# Side-chain swaps in a minibinder against glycine cleavage system H protein

The target was glycine cleavage system H protein from Mesangiospermae.

Target sequence: MATKLWASRAASYLRISAFHRAFATVPKDLKYTESHEWVKVDGNSATIGITDHAQKHLGDVVYVEFPEVGSSVEQFDSFGAVESVKASSDINSPVSGKVVEFNEELNNGPALINANCYEQGWILKVEMNKPDEVKALMDPDQYTKFCDEEDAKH

Starting minibinder sequence: SEARYRRLVEEFSKILKSMGNRMRALFRMLKASSSEGEKAEIIRAMNKFKAEMELVKIYYIRELAQ

All structures and binding effects described here were predicted by computation, not measured.

## Round 1: L16V/F27L

Both swaps fell in the binder's first helix, where Leu16 rested against target Tyr63 and Glu83, and Phe27 against target Glu68. Predicted affinity fell sharply, and the starting design remained the incumbent. The variant could not be placed reliably on the target. Valine may have been too short to fill the space leucine occupied, but its effect could not be separated from that of F27L.

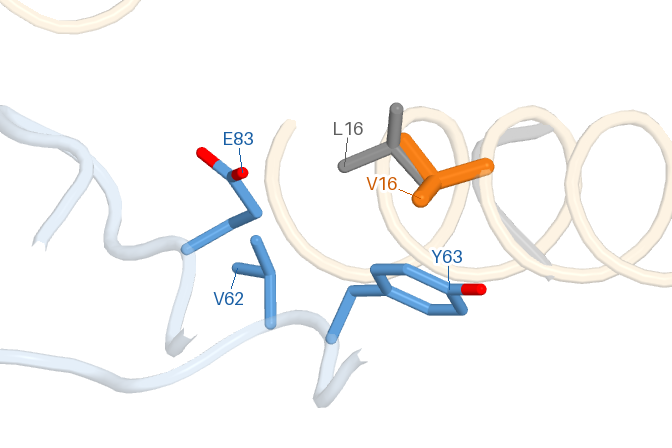
L16V overlaid on the incumbent's pose, with the old side chain in gray, the new one in orange and target Val62, Tyr63 and Glu83 in blue. Here and below, any dashes link polar atoms that lie close in one sampled model; a bond that most other predictions lack is treated as absent in the text.

## Round 2: R28M

Binder Arg28, in the first helix, only grazed target Glu68. Replacing it with methionine was computed to be unfavorable, and the swap was dropped. Methionine made similarly marginal contact, while binder Arg24 gained a salt bridge to target Glu68. These contacts did not explain the decline.

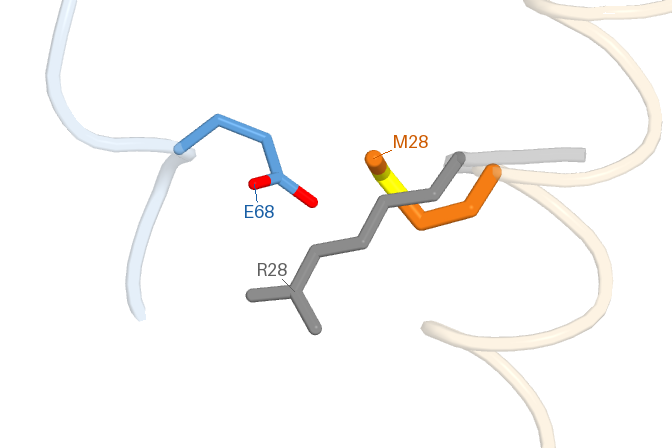
R28M beside target Glu68.

## Round 3: V9F/L16R

In the first helix, binder Val9 brushed target Val62 and Val85, while binder Leu16 lay against target Tyr63 and Glu83. The pair was computed to be strongly unfavorable, leaving the incumbent in place. No dependable binding arrangement emerged. Both replacements were larger than the originals, so crowding was a plausible cause, even with an acidic target residue near the new arginine.

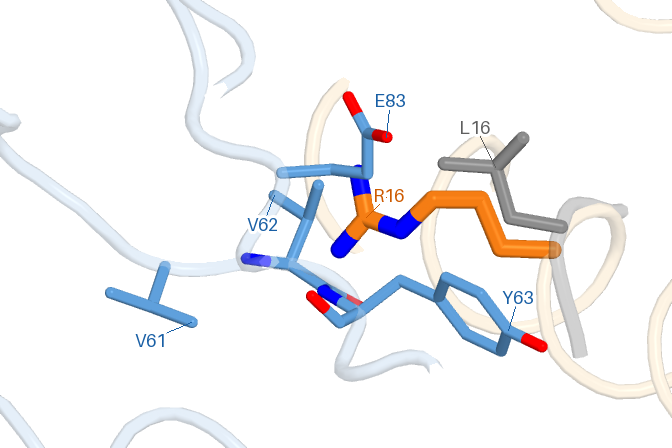
L16R superimposed on the incumbent's pose, with target Val61, Val62, Tyr63 and Glu83.

## Round 4: G20I/L64M

Binder Gly20, in the first helix, just reached target Tyr63, and binder Leu64, in the second, sat against target Val85. Predicted affinity fell steeply, and neither swap was kept. The modelled complex was too uncertain to assign contacts. Glycine lets a helix approach another surface closely, so isoleucine may have obstructed that approach, although the methionine could also have contributed.

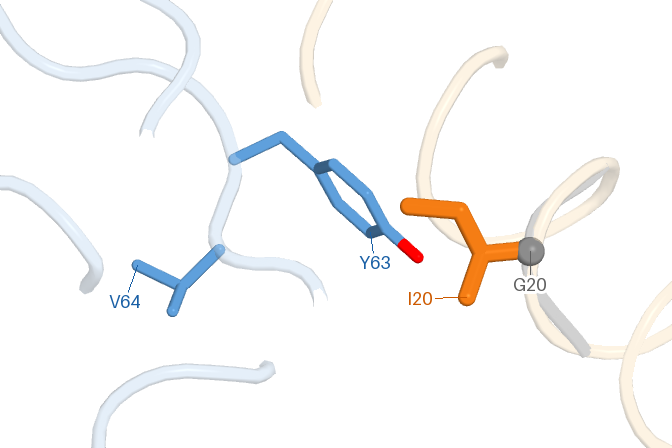
G20I placed on the incumbent's pose, near target Tyr63 and Val64.

## Round 5: Y5M/K17I

Binder Tyr5 leaned on target Asp60 and hydrogen-bonded to it. Farther along the first helix, Lys17 lay against target Asn107 and hydrogen-bonded to target Asn108. The swaps brought a large fall in predicted affinity and were discarded. The variant's position on the target was unresolved. Neither new side chain could donate a hydrogen bond, which suggested that one or both of these polar contacts helped to position the helix.

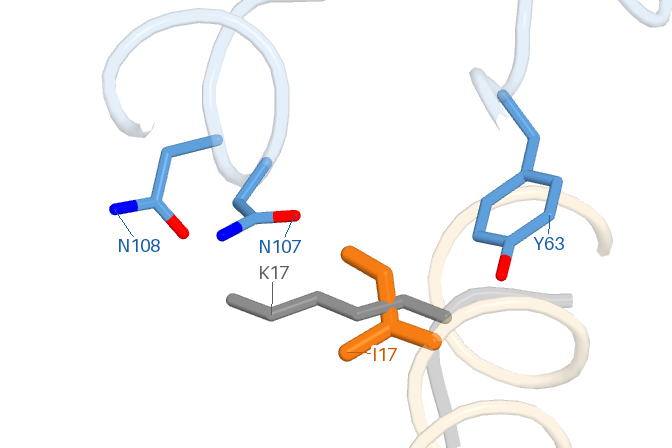
K17I overlaid on the incumbent's pose, with target Tyr63, Asn107 and Asn108.

## Round 6: L16F

This round changed only binder Leu16, the neighbor of target Tyr63 and Glu83. Phenylalanine was computed to be highly unfavorable, so leucine stayed. The prediction gave no trustworthy placement for the variant. Because the swap stood alone, it indicated that hydrophobicity was not enough here: a larger, rigid ring probably fitted the site less well than leucine's branched tip.

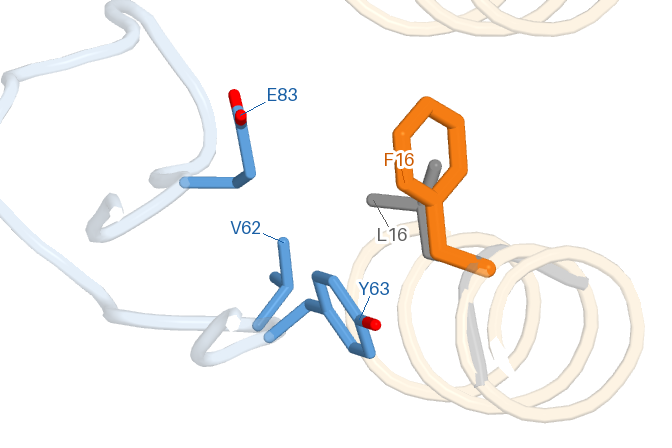
L16F superimposed on the incumbent's pose, among target Val62, Tyr63 and Glu83.

## Round 7: F27K

Binder Phe27, in the first helix, held its aromatic ring against target Glu68. With lysine in its place, predicted affinity rose, and the variant became the incumbent. Binder Lys27 formed a salt bridge with a different target residue, Glu65. A flexible, positively charged side chain likely suited this acidic patch better than a nonpolar ring.

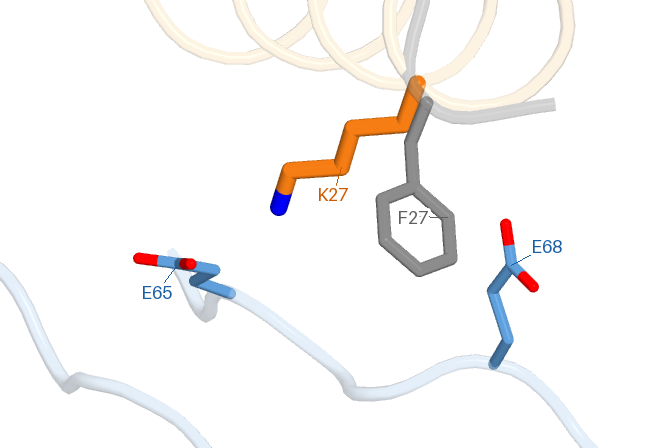
F27K with target Glu65 and Glu68.

## Round 8: I61R

In the second helix, binder Ile61 rested on target Lys86. Predicted affinity rose substantially with arginine, and I61R joined F27K in the incumbent.

Binder Arg61 formed a salt bridge with target Glu83 and hydrogen-bonded to target Ser88 and to the backbone of target Ser84 and Ala87. It also lay along target Val85, Lys86 and Ala87. The gain probably came from combining a long stem, which preserved surface contact, with a guanidinium tip that could donate hydrogen bonds in several directions. Isoleucine had offered only nonpolar contact.

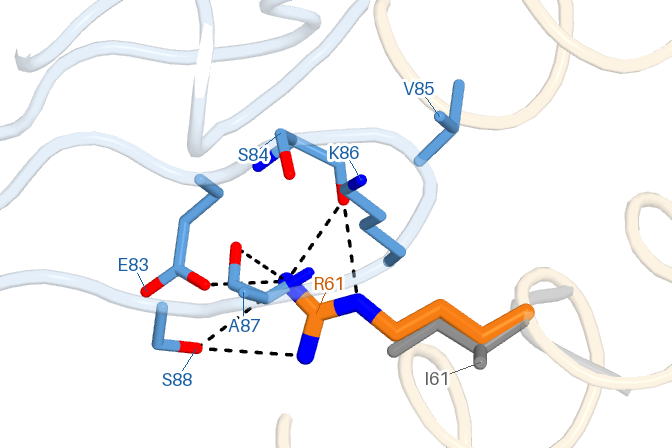
I61R alongside the target segment from Glu83 to Ser88.

## Round 9: L16E/K17R

Binder Leu16 contacted target Tyr63 and Glu83, and the adjacent Lys17 engaged target Asn107 and Asn108. Together the swaps were computed to be unfavorable, and the incumbent stood. Binder Glu16 still met target Tyr63 but brought a negative charge close to target Glu83. Binder Arg17 kept the hydrogen bond to target Asn108 and leaned on target Tyr63 instead of Asn107. Charge repulsion was a likely cost, though the pair did not isolate it.

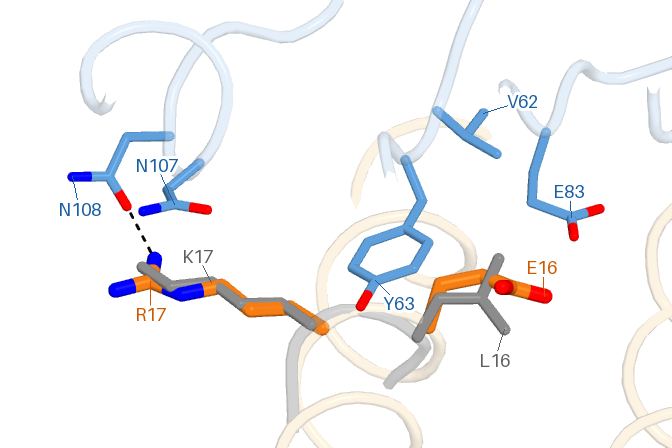
L16E/K17R with target Val62, Tyr63, Glu83, Asn107 and Asn108.

## Round 10: R28P

Proline replaced binder Arg28, which had only glancing contact with target Glu68. Predicted affinity was essentially unchanged, and the swap was not carried forward. Binder Pro28 had no consistent contact with the target, while binder Lys31 gained a salt bridge to target Glu68. Proline usually strains a helix, so the neutral result suggested that binding depended little on this position.

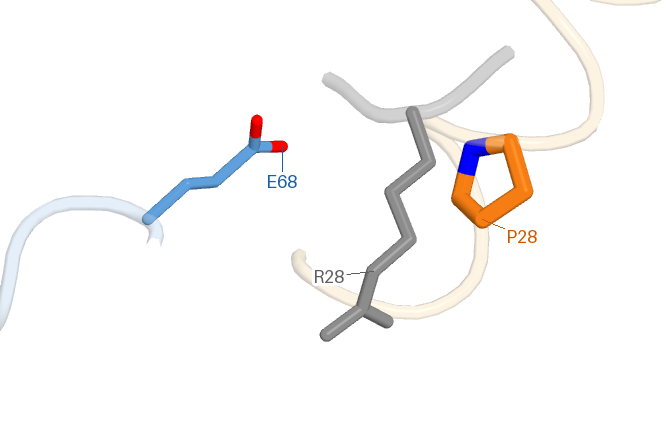
R28P near target Glu68.

## Round 11: S13F/R28K

In the first helix, binder Ser13 sat against target Val62 and hydrogen-bonded to its backbone, while binder Arg28 skimmed target Glu68. The combination was computed to be about neutral, so the incumbent was retained.

Binder Phe13 gave up the hydrogen bond but spread across target Val62, Asn108 and Pro110, and binder Lys28 found no lasting partner. Binder Arg6 and Lys31 gained salt bridges to target Asp60 and Glu68, respectively, while binder Leu16 lost its contact with target Glu83. The gains and losses may have cancelled.

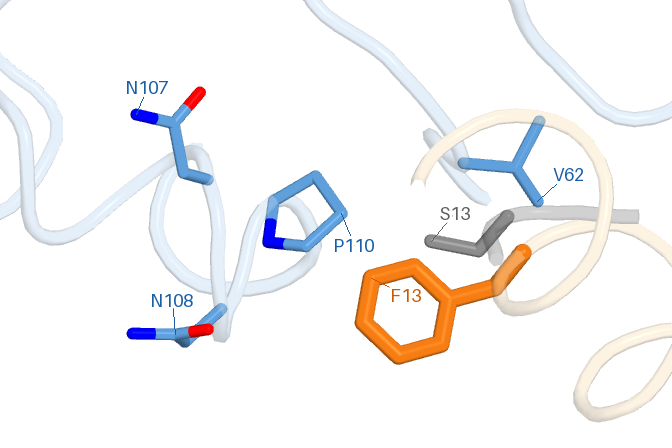
S13F with target Val62, Asn107, Asn108 and Pro110.

## Round 12: F12N

The ring of binder Phe12, in the first helix, lay against target Val62. Asparagine made predicted affinity fall and was set aside. It still reached target Val62, but contacts slipped elsewhere: binder Leu16 came away from target Glu83, binder Lys57 lost its salt bridge to that residue, and binder Arg61 lost its hydrogen bond to the backbone of target Ser84. The bulky ring may therefore have helped to seat both helices, besides covering a nonpolar surface.

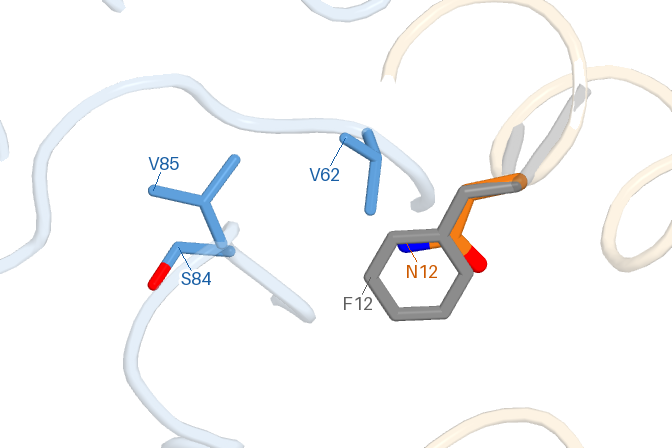
F12N with target Val62, Ser84 and Val85.

## Round 13: R28V

Binder Arg28, at the fringe of target Glu68, was swapped for valine. Predicted affinity held roughly level, and arginine stayed. Valine made no persistent contact with the target. As with proline, removing the charge had no evident cost, consistent with a peripheral position. The earlier decline with methionine remained unexplained.

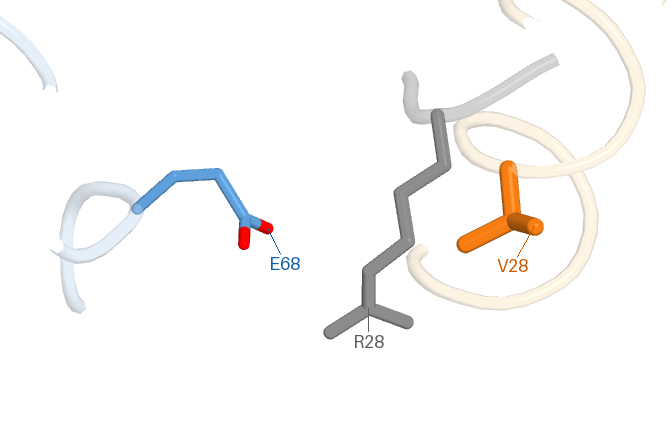
R28V beside target Glu68.

## Round 14: F49L/L64I

Both swaps lay in the binder's second helix, where Phe49 had no regular contact with the target and Leu64 rested against target Val85. The pair was computed to be favorable, and both entered the incumbent.

Binder Leu49 stayed off the interface, Ile64 kept the contact with target Val85, and binder Lys31 gained a salt bridge to target Glu68. That bridge had also appeared in neutral rounds, making it a weak explanation. A better fit at position 64 or an adjustment between the helices was possible, but neither swap could be credited alone.

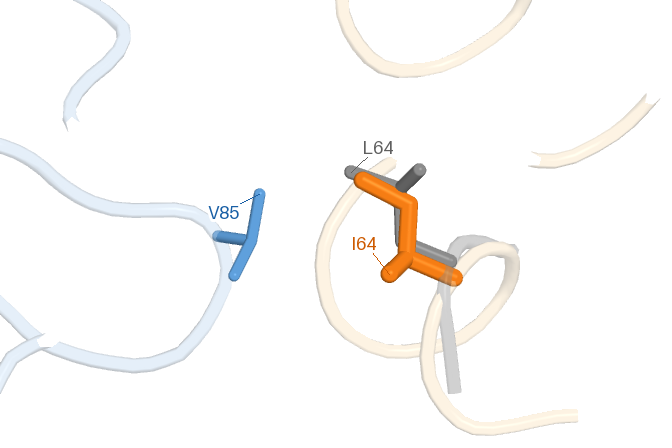
L64I against target Val85.

## Round 15: L16W/R61Q

Binder Leu16 touched target Tyr63 and Glu83, and binder Arg61 held its polar network along the target from Glu83 to Ser88. Predicted affinity fell far below the incumbent's, and the pair was dropped.

Binder Trp16 retained leucine's partners, but Gln61 only skimmed target Ser84 through Ala87, without the salt bridge or hydrogen bonds. Binder Val9 settled against target Val85, while binder Lys57 fitted less closely against target Glu83. Losing the network to a shorter, uncharged side chain probably mattered, and tryptophan's bulk may have added to the cost.

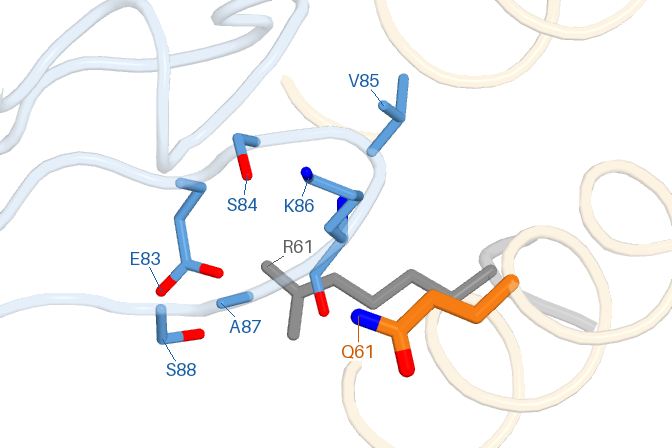
R61Q alongside target Glu83 through Ser88.

## Round 16: L16I/R61K

Closer chemical relatives now replaced binder Leu16, which met target Tyr63 and Glu83, and binder Arg61, which spanned target Glu83 through Ser88. These swaps were computed to be strongly unfavorable, and the incumbent held.

Binder Ile16 reached target Tyr63 but no longer Glu83. Binder Lys61 preserved the salt bridge to target Glu83 and the contact with target Val85, Lys86 and Ala87, yet lacked arginine's hydrogen bonds. Positive charge alone may have been insufficient at position 61, although isoleucine's different branching could have shared the blame.

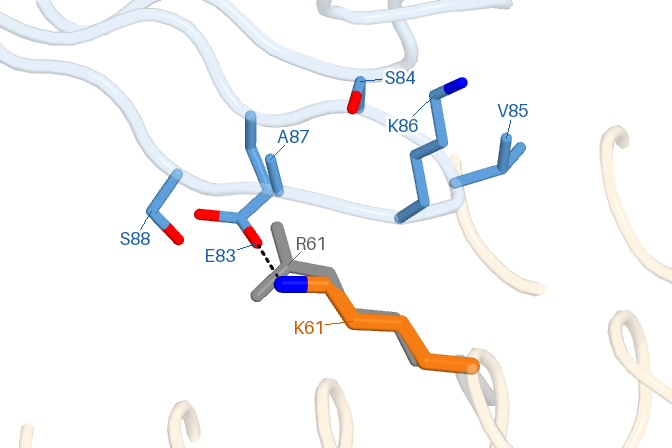
R61K with the target stretch from Glu83 to Ser88.

## Round 17: V9M/K31T

In the first helix, binder Val9 lightly contacted target Val62 and Val85, and binder Lys31 formed a salt bridge with target Glu68. There was no appreciable change in predicted affinity, and neither swap was adopted. The longer binder Met9 lay against target Asp60, Val62 and Val85, whereas binder Thr31 had no stable partner on the target. Added contact may have offset the lost bridge, or both may have mattered little.

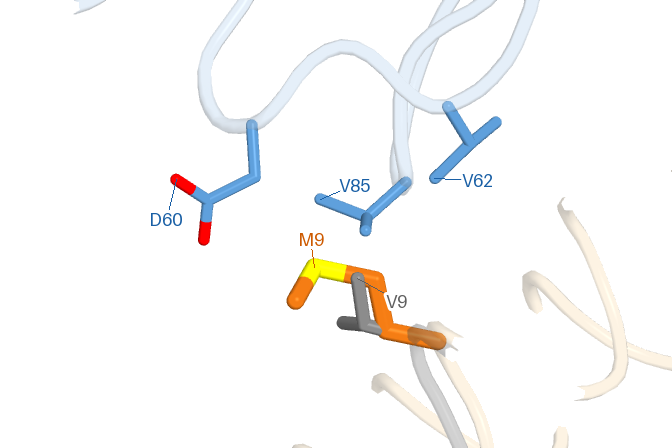
V9M with target Asp60, Val62 and Val85.

## Round 18: L16H/K57N

Binder Leu16 sat against target Tyr63 and Glu83. From the second helix, binder Lys57 lay along that same glutamate and formed a salt bridge with it. Predicted affinity fell, leaving the incumbent unchanged. Binder His16 kept leucine's contacts, but Asn57 only brushed target Glu83 and Ser88. The missing salt bridge was a plausible cause, as was the greater polarity of histidine.

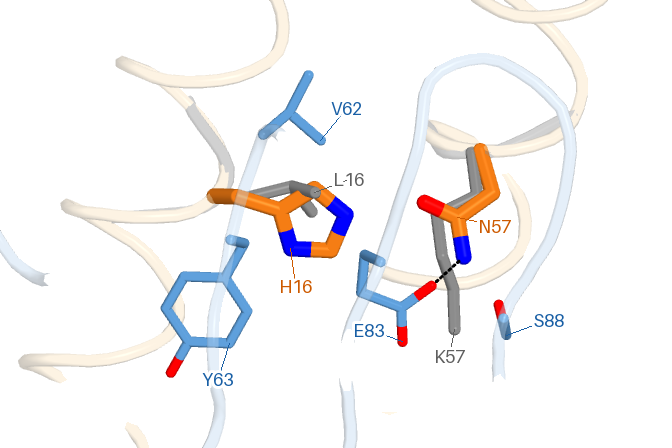
L16H/K57N with target Val62, Tyr63, Glu83 and Ser88.

## The final design and what the predictions favor

The best design was the incumbent from round 14, carrying F27K/F49L/I61R/L64I. Its predicted affinity was far above that of the start, and its interface was modelled with confidence.

Final minibinder sequence: SEARYRRLVEEFSKILKSMGNRMRALKRMLKASSSEGEKAEIIRAMNKLKAEMELVKIYYRREIAQ

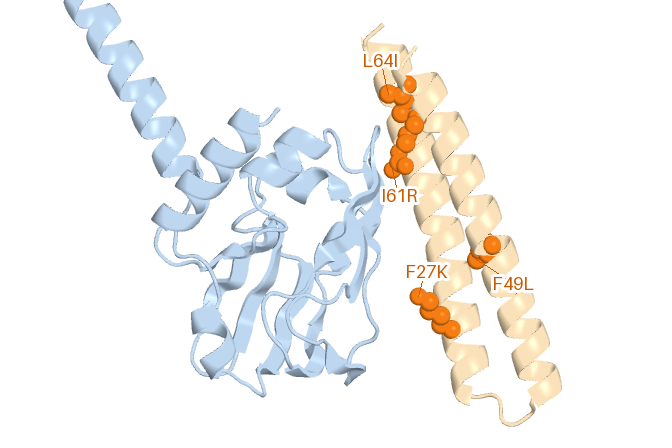
The whole final complex, with the target in pale blue, the binder in pale orange and the F27K/F49L/I61R/L64I side chains as orange spheres.

The predictions favored positive side chains facing the target's glutamates. The clearest case was binder Arg61, which paired with target Glu83 while hydrogen-bonding to the nearby backbone and to target Ser88. Binder Lys27, opposite target Glu65, also helped on its own, and binder Lys57 appeared worth keeping beside target Glu83. Charge near target Glu68, at binder positions 28 and 31, showed no consistent benefit.

They also favored well-fitted nonpolar side chains: binder Phe12 on target Val62, Leu16 against target Tyr63 and Glu83, and an aliphatic residue at position 64 on target Val85, where isoleucine was tested only together with F49L. Every variant that replaced binder Leu16 fared worse, although only phenylalanine was tried alone.

The changes to avoid, on these predictions, were reshaping binder position 16 and putting a small polar residue at position 12. Paired swaps argued, less specifically, against replacing binder Arg61, adding bulk at binder Gly20, and removing the hydrogen bonds from binder Tyr5 and Lys17 to target Asp60 and Asn108.